Biochemist: The target is an HTH gntR-type domain-containing protein from Oceanidesulfovibrio indonesiensis.

Target sequence: MAAFRKGATMALERESGLPLWRQVHGILLKEINGGVYRPGERLPSESSLSRRFRVARHTIRRALRSLQEAGVVRTERGRGSIIRDEV

Starting nanobody, numbered sequentially along the chain: QVQLVESGGGLVQAGGSLRLSCAASGFTSRRYVVYWYRQAPGKEREWVAAIYIGSGSTEYADSVKGRFTISRDNAKNTVYLQMNSLKPEDTAVYYCYVEYRSDYWGQGTQVTVSA

Structural biologist: All structures and effects on binding discussed here are computed, not measured.

Biochemist: What happens with E99Y and D103E, both in the nanobody's CDR3?

Structural biologist: The mutant underperforms the starting design in silico. Originally, E99 rests against target K30 while D103 forms a salt bridge with it. Y99 keeps that contact, reaches target I27 and hydrogen-bonds to target T9, but E103 only grazes T9. Losing the charge pairing at K30 may outweigh the tyrosine's gains.

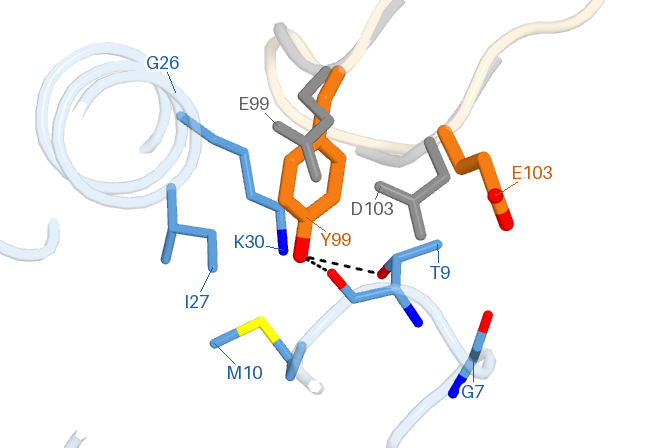
E99Y and D103E near target T9, I27 and K30, with old side chains gray, new ones orange and target residues blue. Only one of the repeated predictions is pictured each time, with dashes for its possible hydrogen bonds; a bond that most other predictions lack is treated as absent in the text.

Biochemist: And Y35L in CDR1 with Y100I in CDR3?

Structural biologist: That pair is predicted to weaken binding greatly. L35 still meets target L18, but I100 replaces the tyrosine's packing against target N33 with a backbone hydrogen bond. The nanobody shifts, its Y52 leaving target L29 for R22 and its S57 losing a hydrogen bond to R22. One or both aromatic rings may help hold the original orientation.

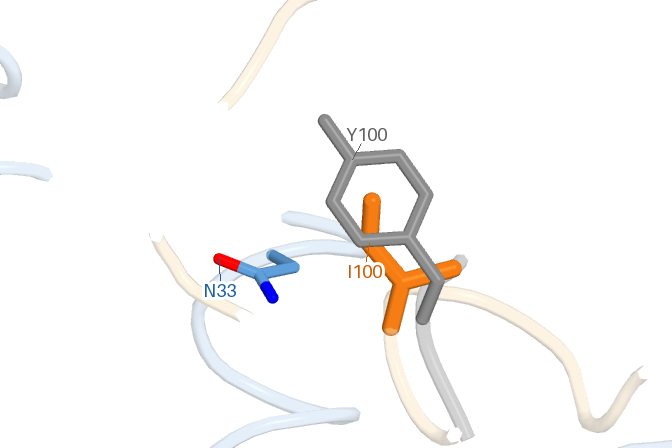
Y100I beside target N33.

Biochemist: What about Y35Q in CDR1 and D103H in CDR3?

Structural biologist: This mutant underperforms badly in silico, and the prediction cannot place it reliably. Glutamine offers hydrophobic target L18 a polar group, and histidine removes the negative charge that paired with target K30. Either could be costly.

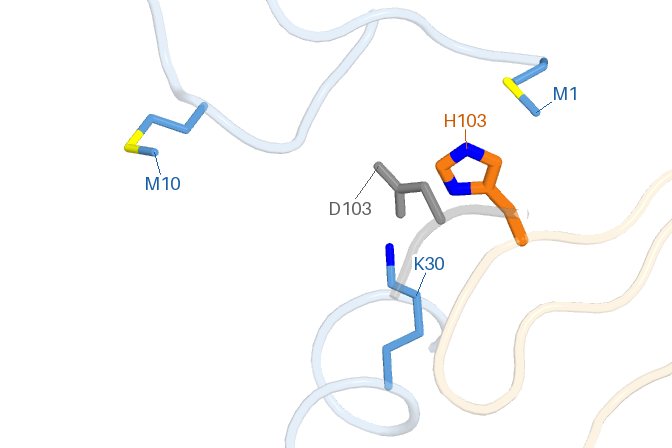
D103H with target M1, M10 and K30.

Biochemist: Suppose two arginines change, R31L in CDR1 and R101Y in CDR3.

Structural biologist: Binding is predicted to weaken. L31 keeps the backbone hydrogen bond to target N33 and the contact with V72, but loses arginine's reach to E86 and the R84 backbone. Y101 still lies against target N33, without the hydrogen bond to its backbone or the contact with G34. Both positions give up a long hydrogen-bond donor, so I cannot separate their effects.

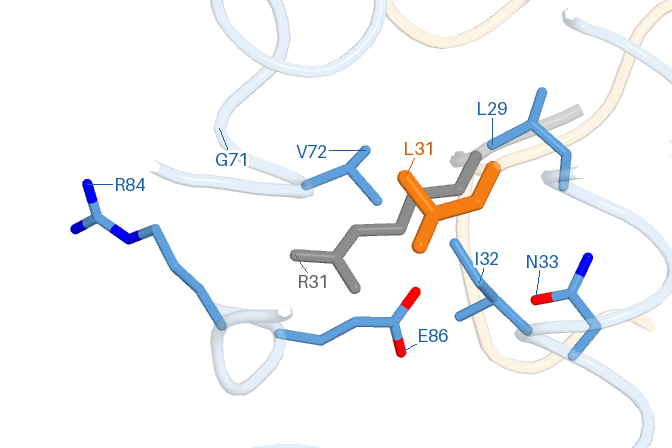
R31L among target N33, V72, R84 and E86.

Biochemist: How does S29N in CDR1 fare with E59Y in CDR2?

Structural biologist: It underperforms by a wide margin in silico. Position 29 switches its hydrogen bond from target E86 to N33. Y59 lies against target W21 and R22, but cannot reproduce glutamate's salt bridge to R22, and nanobody S57 loses its bond to that arginine too. Depriving R22 of both partners is a plausible cause.

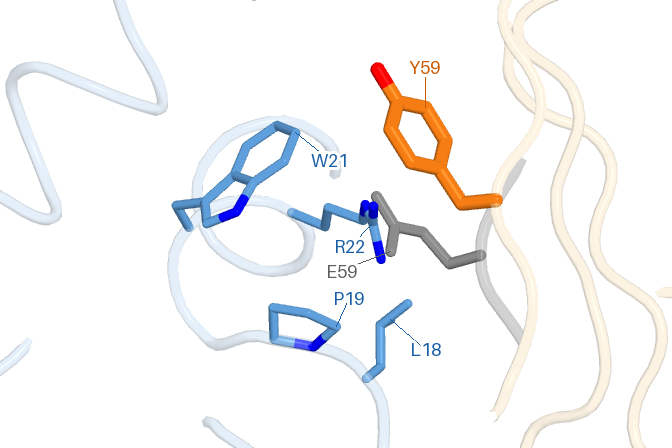
E59Y near target P19, W21 and R22.

Biochemist: What do S29G in CDR1 and D103E in CDR3 do together?

Structural biologist: They are predicted to strengthen binding, and this mutant becomes the working design. Glycine gives up the serine's hydrogen bond and only brushes target E86. E103 keeps the salt bridge to target K30, which it failed to do alongside Y99. The contacts don't explain the gain, and neither substitution can take sole credit.

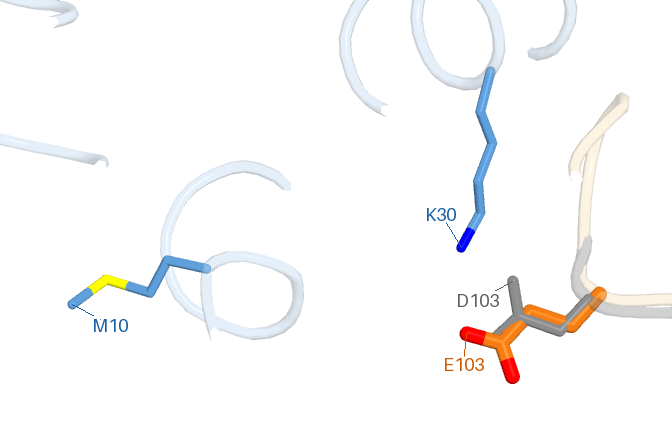
D103E with target M10 and K30.

Biochemist: On that background, what about V33F in CDR1 and R101K in CDR3?

Structural biologist: The mutant underperforms the working design in silico. V33 only skims the target helix, whereas F33 presses against its R22, H25 and L29. Despite some gains elsewhere, nanobody Y52 loses target H25, S57 loses R22 and E59 loses P19, suggesting that the ring crowds its neighbors. K101 also stays against target N33 and G34 without arginine's hydrogen bond to the N33 backbone.

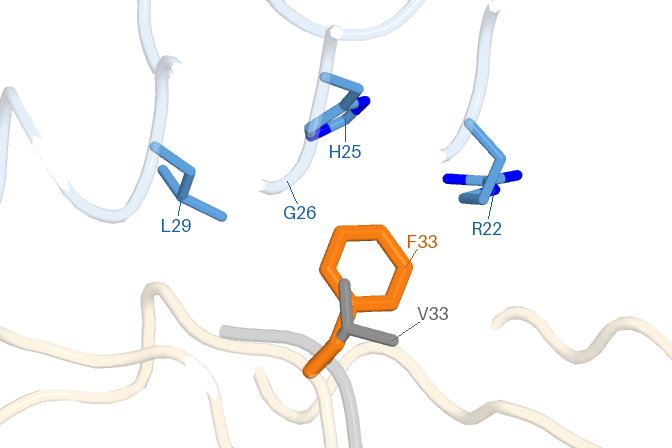
V33F facing target R22, H25, G26 and L29.

Biochemist: And G29Y by itself, in CDR1?

Structural biologist: A large weakening of binding is predicted. Tyrosine leans on target E86, which glycine hardly reaches, and nanobody R31 even gains a salt bridge to E86 and contacts with L29 and N33. Those additions don't account for the result. Perhaps the loop accommodates a bulky residue poorly here.

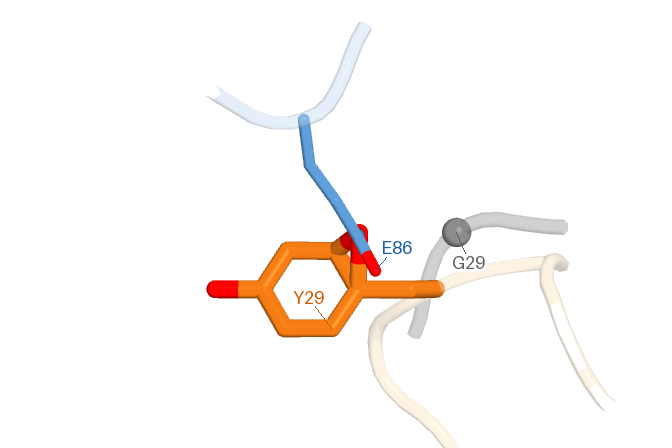
G29Y beside target E86.

Biochemist: What does R31G do in the same loop?

Structural biologist: It underperforms severely in silico, with no dependable binding arrangement. In the working design, R31 lies along target V72 and E86 and hydrogen-bonds to the backbone of R84 and D85, while its own backbone bonds to N33. Glycine removes the whole side chain, which probably anchors CDR1 to the target's C-terminal loop.

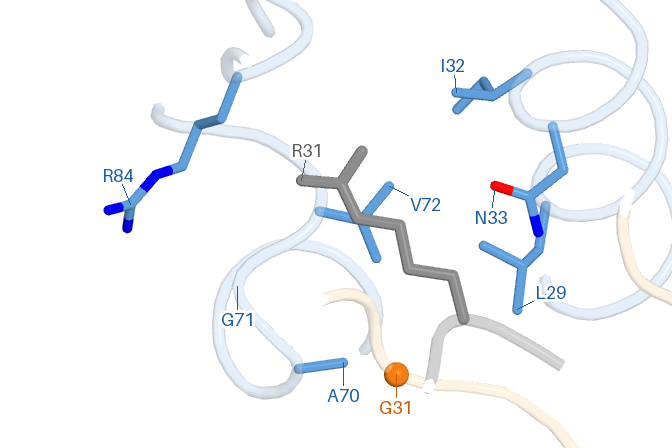
R31G near target N33, V72 and R84.

Biochemist: How about R31V?

Structural biologist: Valine is also predicted to weaken binding sharply, and the complex is again uncertain. It could offer target V72 a hydrophobic surface, but its short side chain cannot donate hydrogen bonds to the R84 and D85 backbone.

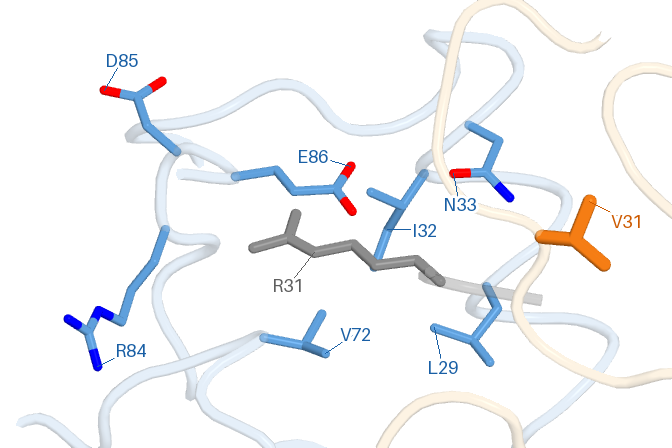
R31V laid onto the earlier design's pose, with target V72, R84, D85 and E86.

Biochemist: Back in CDR3, what comes of Y100S with R101Y?

Structural biologist: The pair heavily underperforms in silico, leaving the nanobody's position unresolved. Y100 and R101 both rest against target N33 and hydrogen-bond with it, and R101 also covers G34. Serine removes a broad ring and tyrosine replaces a flexible donor, which may spoil the fit around this end of the helix.

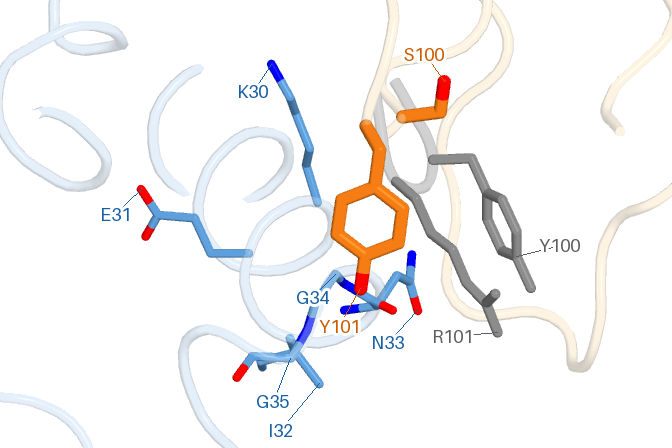
Y100S and R101Y laid onto the earlier design's pose, near target N33 and G34.

Biochemist: And G29L in CDR1 with A50V in CDR2?

Structural biologist: Binding is predicted to weaken substantially, and no trustworthy complex emerges. G29 and A50 make only glancing contact with target E86 and L18, respectively. Both substitutions add bulk, and light contact need not mean spare room. Leucine's result fits that of tyrosine at 29, though valine could contribute.

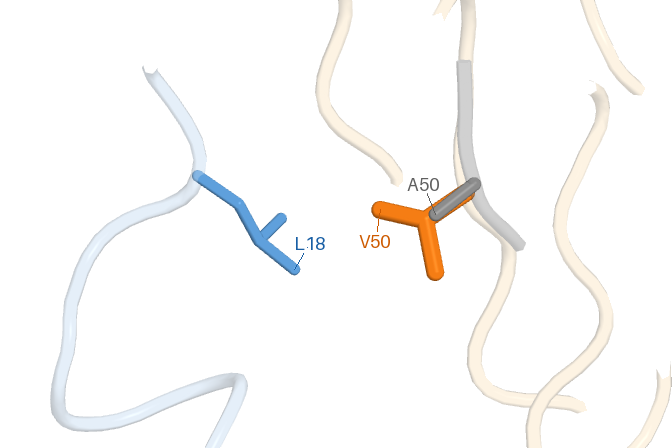
A50V beside target L18.

Biochemist: What about R31L in CDR1, this time alone?

Structural biologist: It drastically underperforms the working design in silico and cannot be positioned with confidence. The earlier mutant containing L31 kept its placement, but it differed at other positions. Like valine, leucine lacks the donors to engage the backbone of target R84 and D85, so hydrophobic bulk seems insufficient.

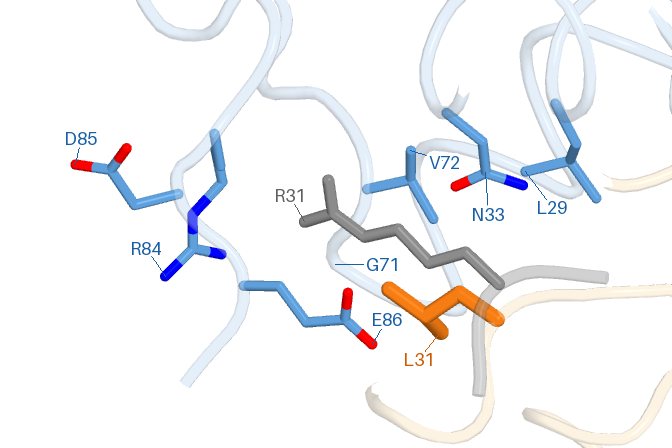
R31L laid onto the earlier design's pose, with target V72, R84, D85 and E86.

Biochemist: What is the effect of Y52F in CDR2?

Structural biologist: It outperforms the working design in silico and is carried forward with S29G and D103E. Phenylalanine sits against the same helical target residues as tyrosine: H25, L29 and A70. Only the hydroxyl is gone. This patch is largely nonpolar, so the likely benefit is keeping the ring without partly burying an unpaired polar group.

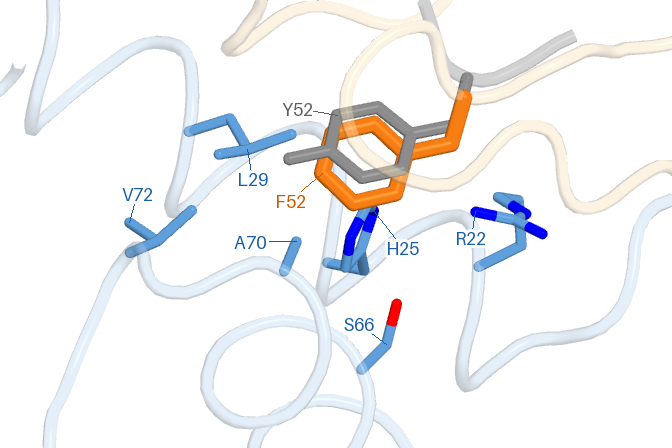
Y52F against target H25, L29 and A70.

Biochemist: And T28Y in CDR1?

Structural biologist: Predicted binding is essentially unchanged, so the working design keeps threonine. Both side chains have only marginal contact with target E86. The ring apparently finds nothing to engage at this edge of the interface.

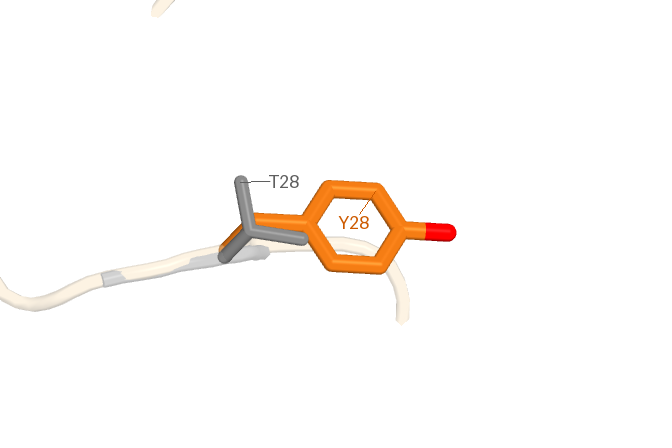
T28Y, with no target residue close enough to be drawn.

Biochemist: What if G29S restores the CDR1 serine, together with G54S in CDR2?

Structural biologist: The mutant performs about equally in silico and is not adopted. S29 recovers its hydrogen bond to target E86, and nanobody R31 gains a salt bridge there, but Y100 loses its backbone bond to target N33. S54, like glycine, just skirts target A70. The changes may offset each other, and position 29 seems to tolerate either small residue.

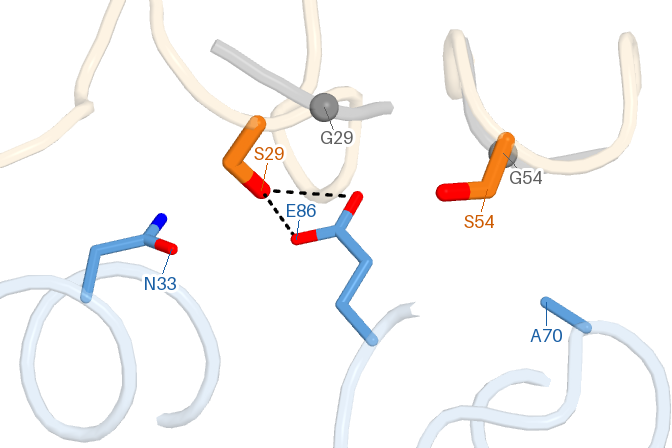
G29S and G54S with target N33, A70 and E86.

Biochemist: How do E59K in CDR2 and S102W in CDR3 fare?

Structural biologist: They are predicted to weaken binding profoundly, with no credible placement on the target. E59 lies against target P19 and pairs with R22, so lysine would turn an attraction into a repulsion. Tryptophan also adds a large ring where serine only brushes target K30. The charge reversal is a natural suspect, but it is not isolated.

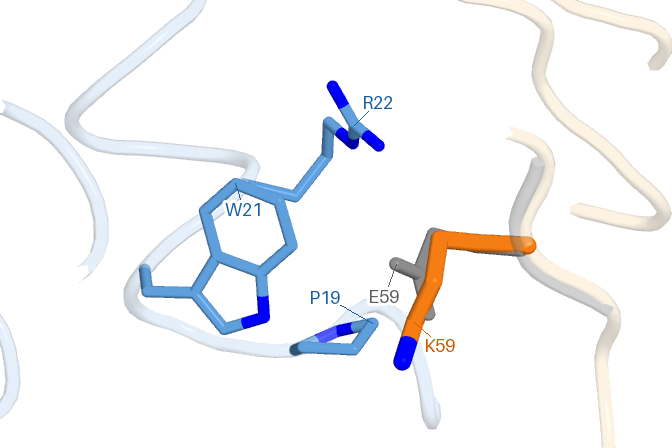
E59K laid onto the earlier design's pose, near target P19, W21 and R22.

Biochemist: And Y32F with Y35F, both in CDR1?

Structural biologist: This mutant underperforms by a long way in silico. Position 32 remains in faint contact with target L29, now also N33, while F35 draws back from target L18. Nanobody F52 loses target L29 and A70, despite new contacts from R31, Y37 and W47. One or both hydroxyls may help position the loops, so what suits position 52 does not necessarily suit other tyrosines.

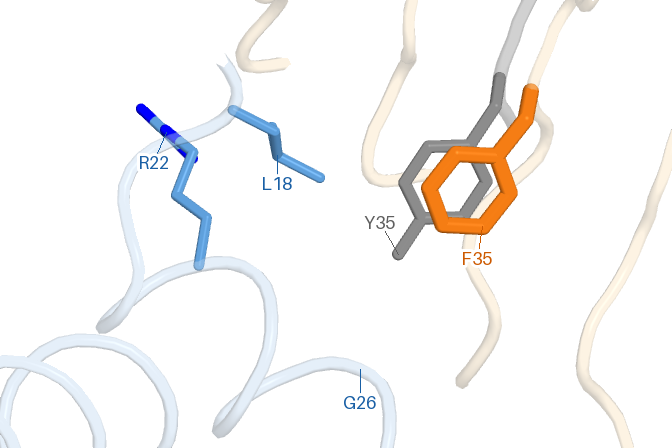
Y35F near target L18, R22 and G26.

Biochemist: Which design comes out best overall?

Structural biologist: The one carrying S29G, Y52F and D103E. It far outperforms the starting nanobody in silico, and its interface is predicted with confidence.

Final sequence: QVQLVESGGGLVQAGGSLRLSCAASGFTGRRYVVYWYRQAPGKEREWVAAIFIGSGSTEYADSVKGRFTISRDNAKNTVYLQMNSLKPEDTAVYYCYVEYRSEYWGQGTQVTVSA

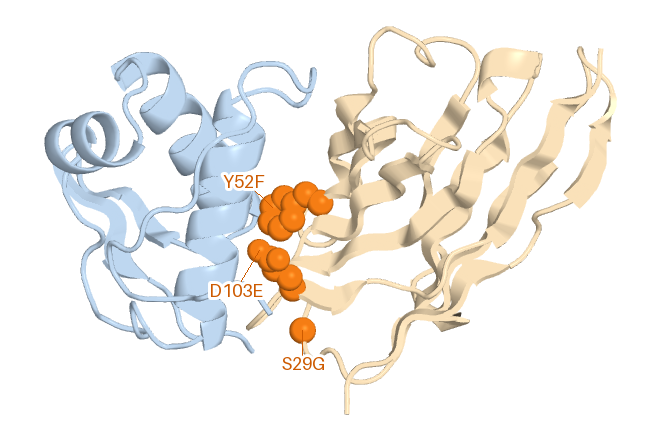
The final complex, with the target pale blue, the nanobody pale orange and side chains that differ from the start as orange spheres.

Biochemist: So what does this target want from a binder?

Structural biologist: The predictions favor arginine at nanobody position 31, reaching past target V72 to the backbone of R84 and D85, beside a backbone hydrogen bond from R30 to target E86. They favor phenylalanine at 52, against target H25, L29 and A70. The best design also covers target L18 with Y35 and W47, and target N33 with Y100 and R101. Its acidic residues answer the target's positive charges: E59 pairs with R22, supported by S57, and E103 pairs with K30, alongside E99. Much of that support comes from paired substitutions, so it is less certain than the case for R31 and F52.

The predictions argue against glycine or aliphatic residues at 31 and against bulk at 29, where glycine or serine suits. More tentatively, they disfavor enlarging 33, 50 or 102, replacing the tyrosines at 32, 35 and 100 or the arginine at 101, and removing the negative charges facing target R22 and K30. Extra contacts alone are a poor guide, since several mutants gain them and still underperform in silico.